# Nanobody substitutions against a TfoX N-terminal domain-containing protein

Target, a bacterial TfoX N-terminal domain-containing protein: MAYDTGLAERIREQLRGNLYITEKKMFGGLCFLHDGNMLCGIVKDELMLRTGPDLYAILLTKPYAREMDFTGRPMKGMLIVETQGFSEDTDLKWWLDQVLVFVSALPPKVNQKRLPTARP

Starting nanobody, numbered sequentially rather than by an antibody scheme: ELQLVESGGGLVQAGGSLTVSCAASGDISGLINVGWSRQAPGKERELVAEIVFRNYIDYADTVKGRFTISRDNAKNTLYLQMNSLKPEDTAMYYCAAMELDPDGSIIDHWGQGTQVTVSG

Predicted starting complex, target first:
Amino acid sequence: MAYDTGLAERIREQLRGNLYITEKKMFGGLCFLHDGNMLCGIVKDELMLRTGPDLYAILLTKPYAREMDFTGRPMKGMLIVETQGFSEDTDLKWWLDQVLVFVSALPPKVNQKRLPTARP
Amino acid sequence: ELQLVESGGGLVQAGGSLTVSCAASGDISGLINVGWSRQAPGKERELVAEIVFRNYIDYADTVKGRFTISRDNAKNTLYLQMNSLKPEDTAMYYCAAMELDPDGSIIDHWGQGTQVTVSG
Repeated sequence: MAYDTGLAERIREQLRGNLYITEKKMFGGLCFLHDGNMLCGIVKDELMLRTGPDLYAILLTKPYAREMDFTGRPMKGMLIVETQGFSEDTDLKWWLDQVLVFVSALPPKVNQKRLPTARP
Repeated sequence: ELQLVESGGGLVQAGGSLTVSCAASGDISGLINVGWSRQAPGKERELVAEIVFRNYIDYADTVKGRFTISRDNAKNTLYLQMNSLKPEDTAMYYCAAMELDPDGSIIDHWGQGTQVTVSG
């Protein structure tokens, strides 16, 4: 996988005991969900965070935070933190706590179960 | 829905070169991740090359220096130039992309694959 597995373990430690957390492997990345809602993710060695619309502008002012790096079309409510921004576990915890406040208040996403088939 | 269609696979002799292409049905310049994975018979799918966010490029160790990923955003096309091919590069090559939906969902898109066979 192309994502930082050490960062994945740090996130697992911070979220230990939260029974609503699940993981989903993605192409080139790892996503953490809270009750089916995207909470954060790892792409390469950077932290992708779902801040929601209310805190986005404030959190974007933090050191090492930047807009999602699209072709000049930032997605409000989502940001990237570079590795220096969470080098300490207390910084990582702080970021995760911010996004948990927003994401844990969202309605659960219920994935429809599919019957097993030879071809989906 | 974004569709990915690979082409350019075929039979090539060891030491040879081949370019595979991936035509996307929509804009790929704003995706979180685009890239190539491969699956050899009896093996798990493995990441080969990827472009993360806009311009971070990474390669599997087994292909570094031999393979080059590139993207033509005007044509919505992703390329993999494969040089110095070895029989071990024989696999089905899949184009893949990681998309962030406006509702915060992360979606993998996969093509159907193109077969590359390297005879020694």

All structures and outcomes here are predicted by a model, not measured in experiments.

## Phe53→Glu

Q: What does Phe53→Glu in CDR2 do?

A: Predicted affinity falls. Phe53 packs against target Val43 and Ile80. Glutamate instead meets target Phe70 and forms a salt bridge with Arg66, but lies near Glu46, whose like charge probably repels it. The starting design remains the running best.

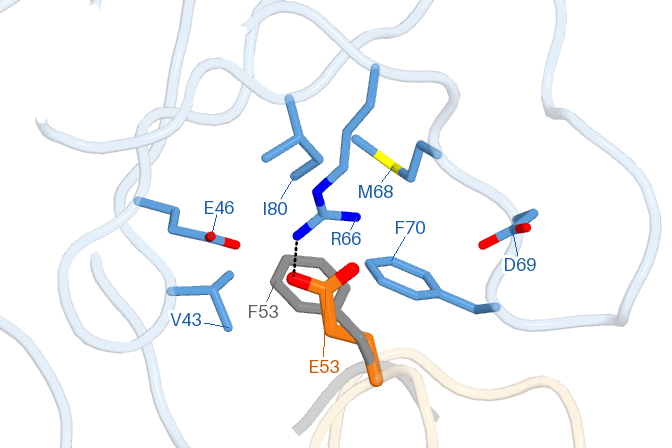
Phe53→Glu, old side chain gray and new orange, with target residues including Glu46, Arg66 and Ile80 in blue. Only one of the repeated predictions is pictured each time, with dashes for its possible hydrogen bonds; the text goes by what most predictions agree on, which may be fewer bonds.

## Ile107→Tyr

Q: How does Ile107→Tyr in CDR3 fare?

A: It is predicted to strengthen binding and joins the running best. Either side chain only grazes target Met26, and binder Ile106 loses contact with target Met38, so the contacts leave the gain unexplained.

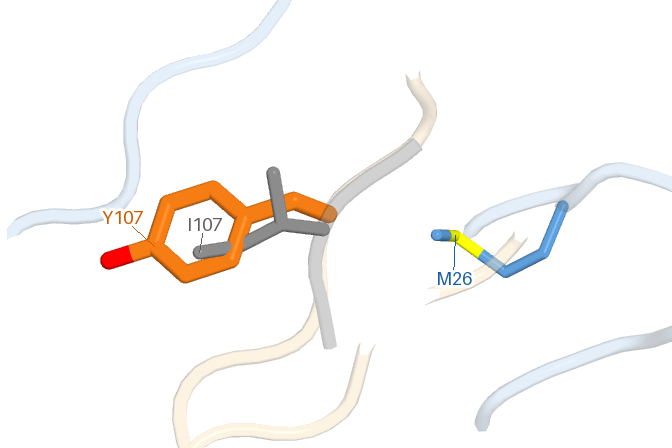
Ile107→Tyr beside target Met26.

## Asp103→Glu

Q: What follows when Asp103→Glu lengthens a CDR3 side chain?

A: Predicted binding is reduced, so Asp103 stays. Backbone hydrogen bonds to target Arg50 and Lys109 persist, but the salt bridge to Lys109 disappears. The longer side chain may misplace the charge, although other contacts shift too.

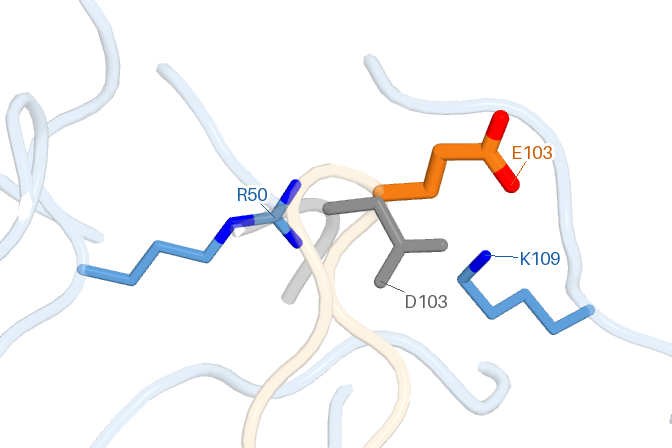
Asp103→Glu with target Arg50 and Lys109.

## Leu100→Arg

Q: What is the effect of Leu100→Arg in CDR3?

A: Predicted affinity falls sharply, and Leu100 stays. Leucine nestles among target Met38, Met68, Met75 and Met78, a nonpolar patch that probably disfavors a charge. The arginine design cannot be placed reliably.

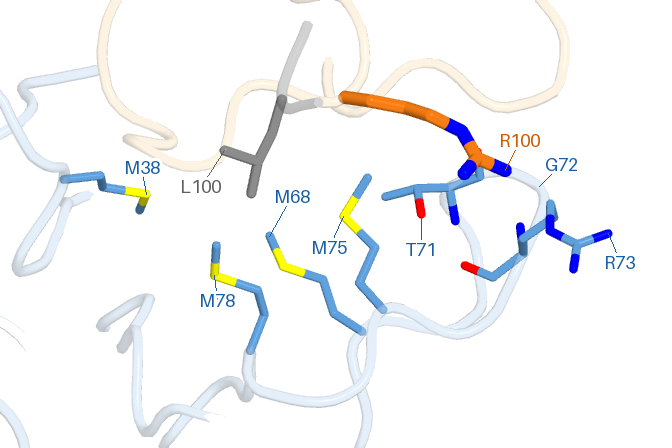
Leu100→Arg laid onto the earlier design's pose, with target Met38, Met68, Met75 and Met78.

## Asn33→Arg + Ser105→Asn

Q: What happens with Asn33→Arg + Ser105→Asn, in CDR1 and CDR3?

A: The pair is expected to reduce affinity greatly and is dropped. Arg33 keeps asparagine's packing on target Phe27 and adds hydrogen bonds to the Phe27 and Gly28 backbone, but approaches the target's positive Lys44. Asn105, like serine, hydrogen-bonds to target Lys109. Repulsion is a plausible cause, though neither substitution is tested alone.

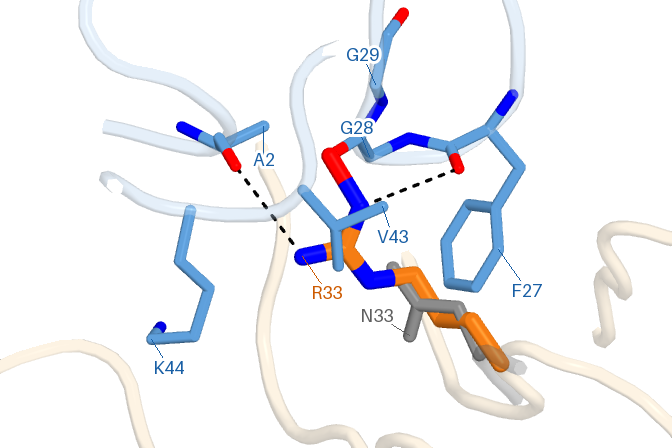
Asn33→Arg with target Phe27, Gly28 and Lys44.

## Asp101→Gly

Q: Does Asp101→Gly in CDR3 matter?

A: Predicted binding is essentially unchanged, and Asp101 stays. Aspartate only brushes target Met75 and glycine makes no lasting contact, suggesting that this side chain contributes little.

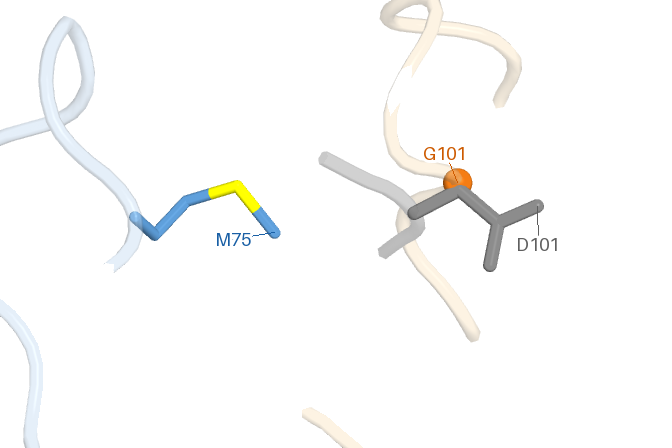
Asp101→Gly near target Met75.

## Leu31→Thr + Asp58→Ile

Q: How does Leu31→Thr + Asp58→Ile, in CDR1 and CDR2, compare with the running best?

A: This design is less likely to bind, by the model, and is set aside. Leu31 has no stable target contact, and threonine merely skims target Phe70. Ile58 still packs against target Lys44 but loses aspartate's salt bridge to it. That may be the cost, though the two effects cannot be separated.

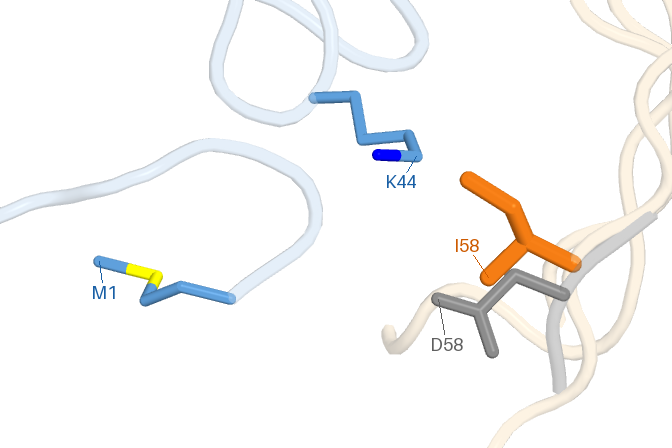
Asp58→Ile with target Met1 and Lys44.

## Leu100→Asn + Ser105→Ile

Q: What comes of Leu100→Asn + Ser105→Ile, both in CDR3?

A: Predicted binding is greatly reduced, and neither is kept. Leu100 contacts the target's methionine patch and Ser105 hydrogen-bonds to target Lys109, whereas the new design has no dependable pose. A polar group among methionines or the missing hydroxyl could each be responsible.

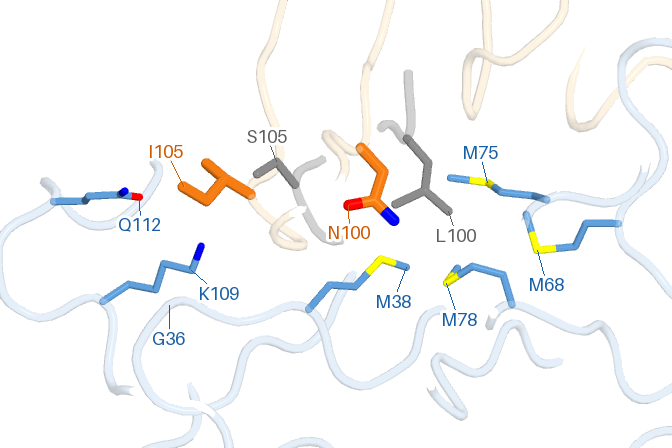
Leu100→Asn + Ser105→Ile with target Met38, Met75, Met78 and Lys109.

## Leu100→Gly

Q: What does Leu100→Gly do in CDR3?

A: It is predicted to weaken binding severely and is discarded. The model finds no convincing placement, and glycine has no side chain to offer the target's methionines. Together with the arginine and asparagine designs, this suggests that position 100 needs nonpolar bulk.

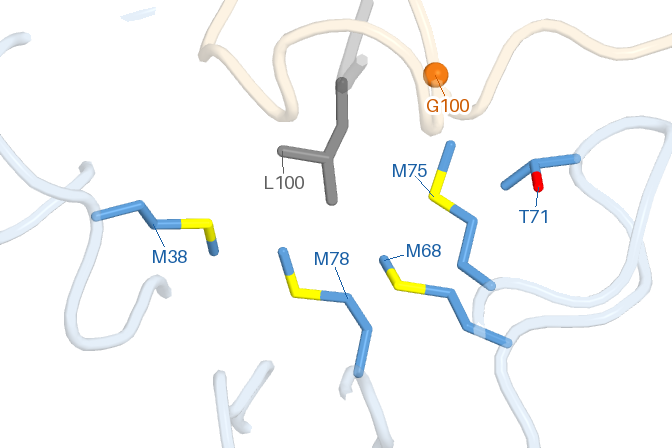
Leu100→Gly laid onto the earlier design's pose, with target Met38, Met68, Met75 and Met78.

## Asn33→Ser + Gly35→Asp

Q: How does Asn33→Ser + Gly35→Asp in CDR1 turn out?

A: Predicted affinity falls steeply, so the running best stands. Asn33 packs against target Phe27, which Gly35 lightly touches. A charge beside that ring may be unfavorable, but the new pose is uncertain and either substitution could be responsible.

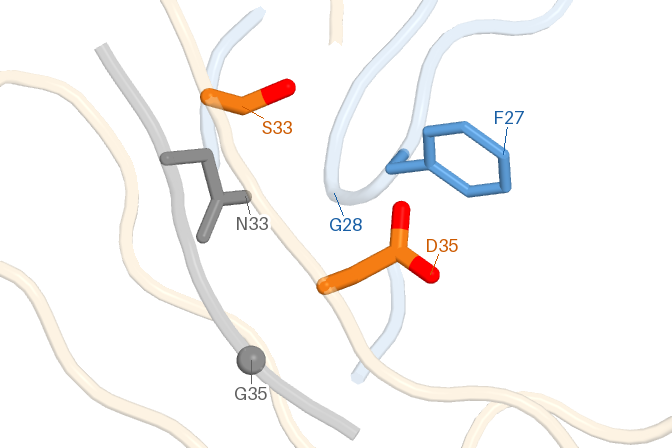
Asn33→Ser + Gly35→Asp with target Phe27 and Gly28.

## Tyr107→Trp

Q: What does the larger ring of Tyr107→Trp do in CDR3?

A: Predicted affinity holds about level, and Tyr107 stays. Where tyrosine grazes target Met26, tryptophan packs against target Lys113 and Arg114. Binder Asp108 meanwhile loses its packing on target Phe27, perhaps offsetting any benefit.

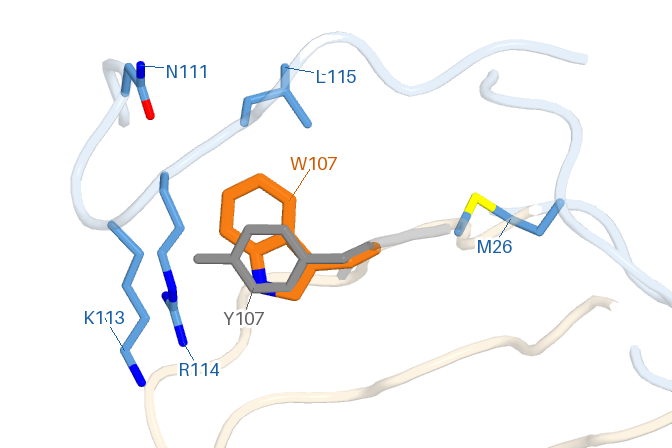
Tyr107→Trp with target Met26, Lys113 and Arg114.

## Glu50→Lys

Q: What results from the charge reversal Glu50→Lys in CDR2?

A: Predicted binding is little changed, so Glu50 remains. Lysine loses the salt bridge to target Lys44, keeps the packing on target Phe27 and hydrogen-bonds to the target backbone at Ala2 and Gly28. These bonds, with new ones from binder Asn33 and Tyr56, may compensate.

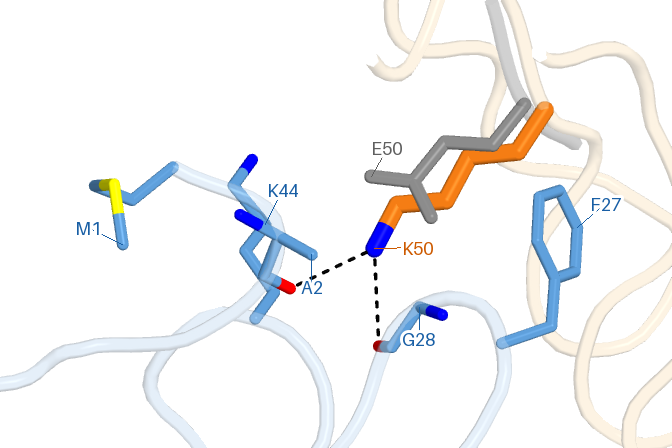
Glu50→Lys with target Ala2, Phe27, Gly28 and Lys44.

## Phe53→Arg

Q: How does Phe53→Arg in CDR2 fare?

A: The design is about as likely to bind, by the model, and Phe53 stays. Arginine gives up target Val43 and Phe70, keeps Ile80 and forms a salt bridge with Glu46. The contrast with glutamate suggests that this site tolerates positive charge better than negative.

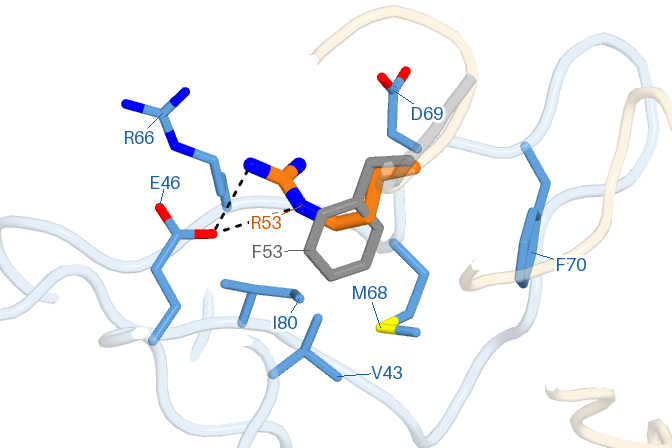
Phe53→Arg with target Val43, Glu46, Phe70 and Ile80.

## Gly104→Phe

Q: What happens when Gly104→Phe adds a ring to CDR3?

A: Predicted affinity rises, and Phe104 enters the running best. Glycine makes only glancing contacts, whereas phenylalanine packs against target Arg50, Met75 and Met78. Covering more of the methionine patch appears to outweigh a lost backbone hydrogen bond between binder Asp103 and target Arg50.

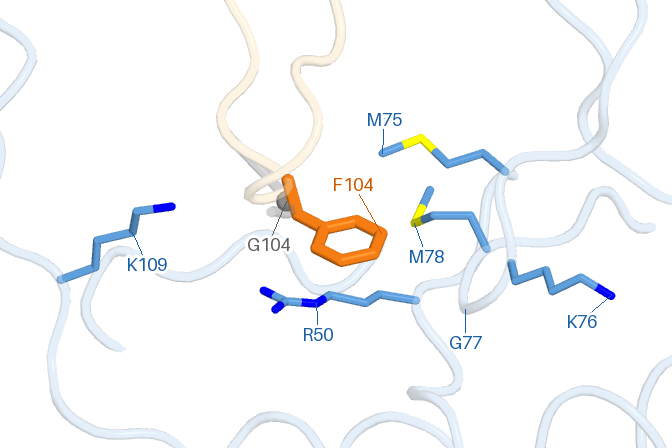
Gly104→Phe with target Arg50, Met75 and Met78.

## Asp108→Val

Q: What is the effect of Asp108→Val in CDR3?

A: It is predicted to weaken binding greatly, so Asp108 stays. Aspartate packs against target Met26 and Phe27 and hydrogen-bonds to the Phe27 backbone. Valine retains only the Met26 contact. Its side chain cannot hydrogen-bond, which probably removes an anchor.

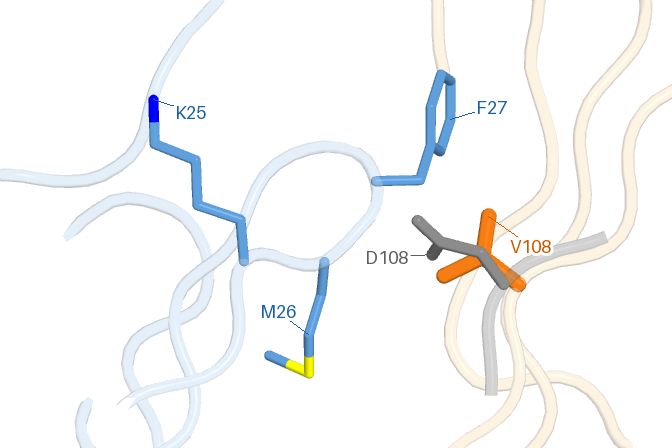
Asp108→Val with target Met26 and Phe27.

## Val52→Leu + Met98→Phe

Q: What comes of Val52→Leu + Met98→Phe, in CDR2 and CDR3?

A: The pair is expected to enhance affinity and joins the running best. Leu52 keeps contact with target Val43 and adds Lys44. Phe98 keeps target Met26 and trades Val43 for Phe27, Cys31 and Met48. Fuller packing may outweigh losses elsewhere, including binder Asp103's salt bridge, but neither substitution can be credited alone.

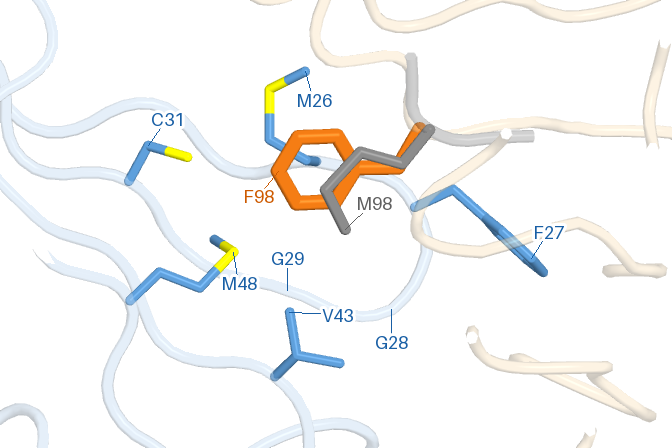
Met98→Phe with target Met26, Phe27, Cys31 and Met48.

## What the predictions favor

The overall best design carries Val52→Leu + Met98→Phe + Gly104→Phe + Ile107→Tyr. Its predicted binding is greatly improved over the start, and its interface is modelled with confidence.

Final sequence: ELQLVESGGGLVQAGGSLTVSCAASGDISGLINVGWSRQAPGKERELVAEILFRNYIDYADTVKGRFTISRDNAKNTLYLQMNSLKPEDTAMYYCAAFELDPDFSIYDHWGQGTQVTVSG

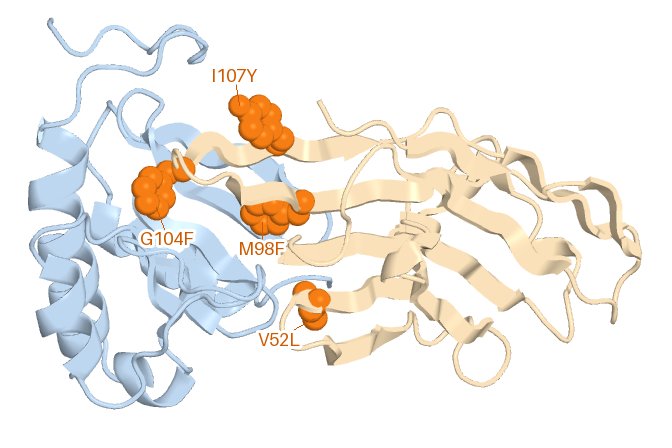
The final complex, target pale blue and binder pale orange, with side chains that differ from the start as orange spheres.

The predictions favor nonpolar bulk against the target's methionine-rich surface. Binder Leu100 and Phe104 cover target Met75 and Met78, binder Phe98 and Ile106 meet target Met26 and Cys31, and binder Leu52 rests on target Val43. An aromatic residue at binder position 107 is also favored, for unclear reasons.

Target Phe27 is surrounded by binder Asn33, Leu47, Glu50, Ala96, Phe98 and Trp110, while binder Asn33 and Asp108 hydrogen-bond to its backbone. Aspartate is preferred at binder positions 108 and 103, and possibly at 58, opposite target Lys44.

The predictions argue against removing or charging the side chain at binder position 100, making position 108 nonpolar, and placing like charges near target Glu46 or, less certainly, Lys44.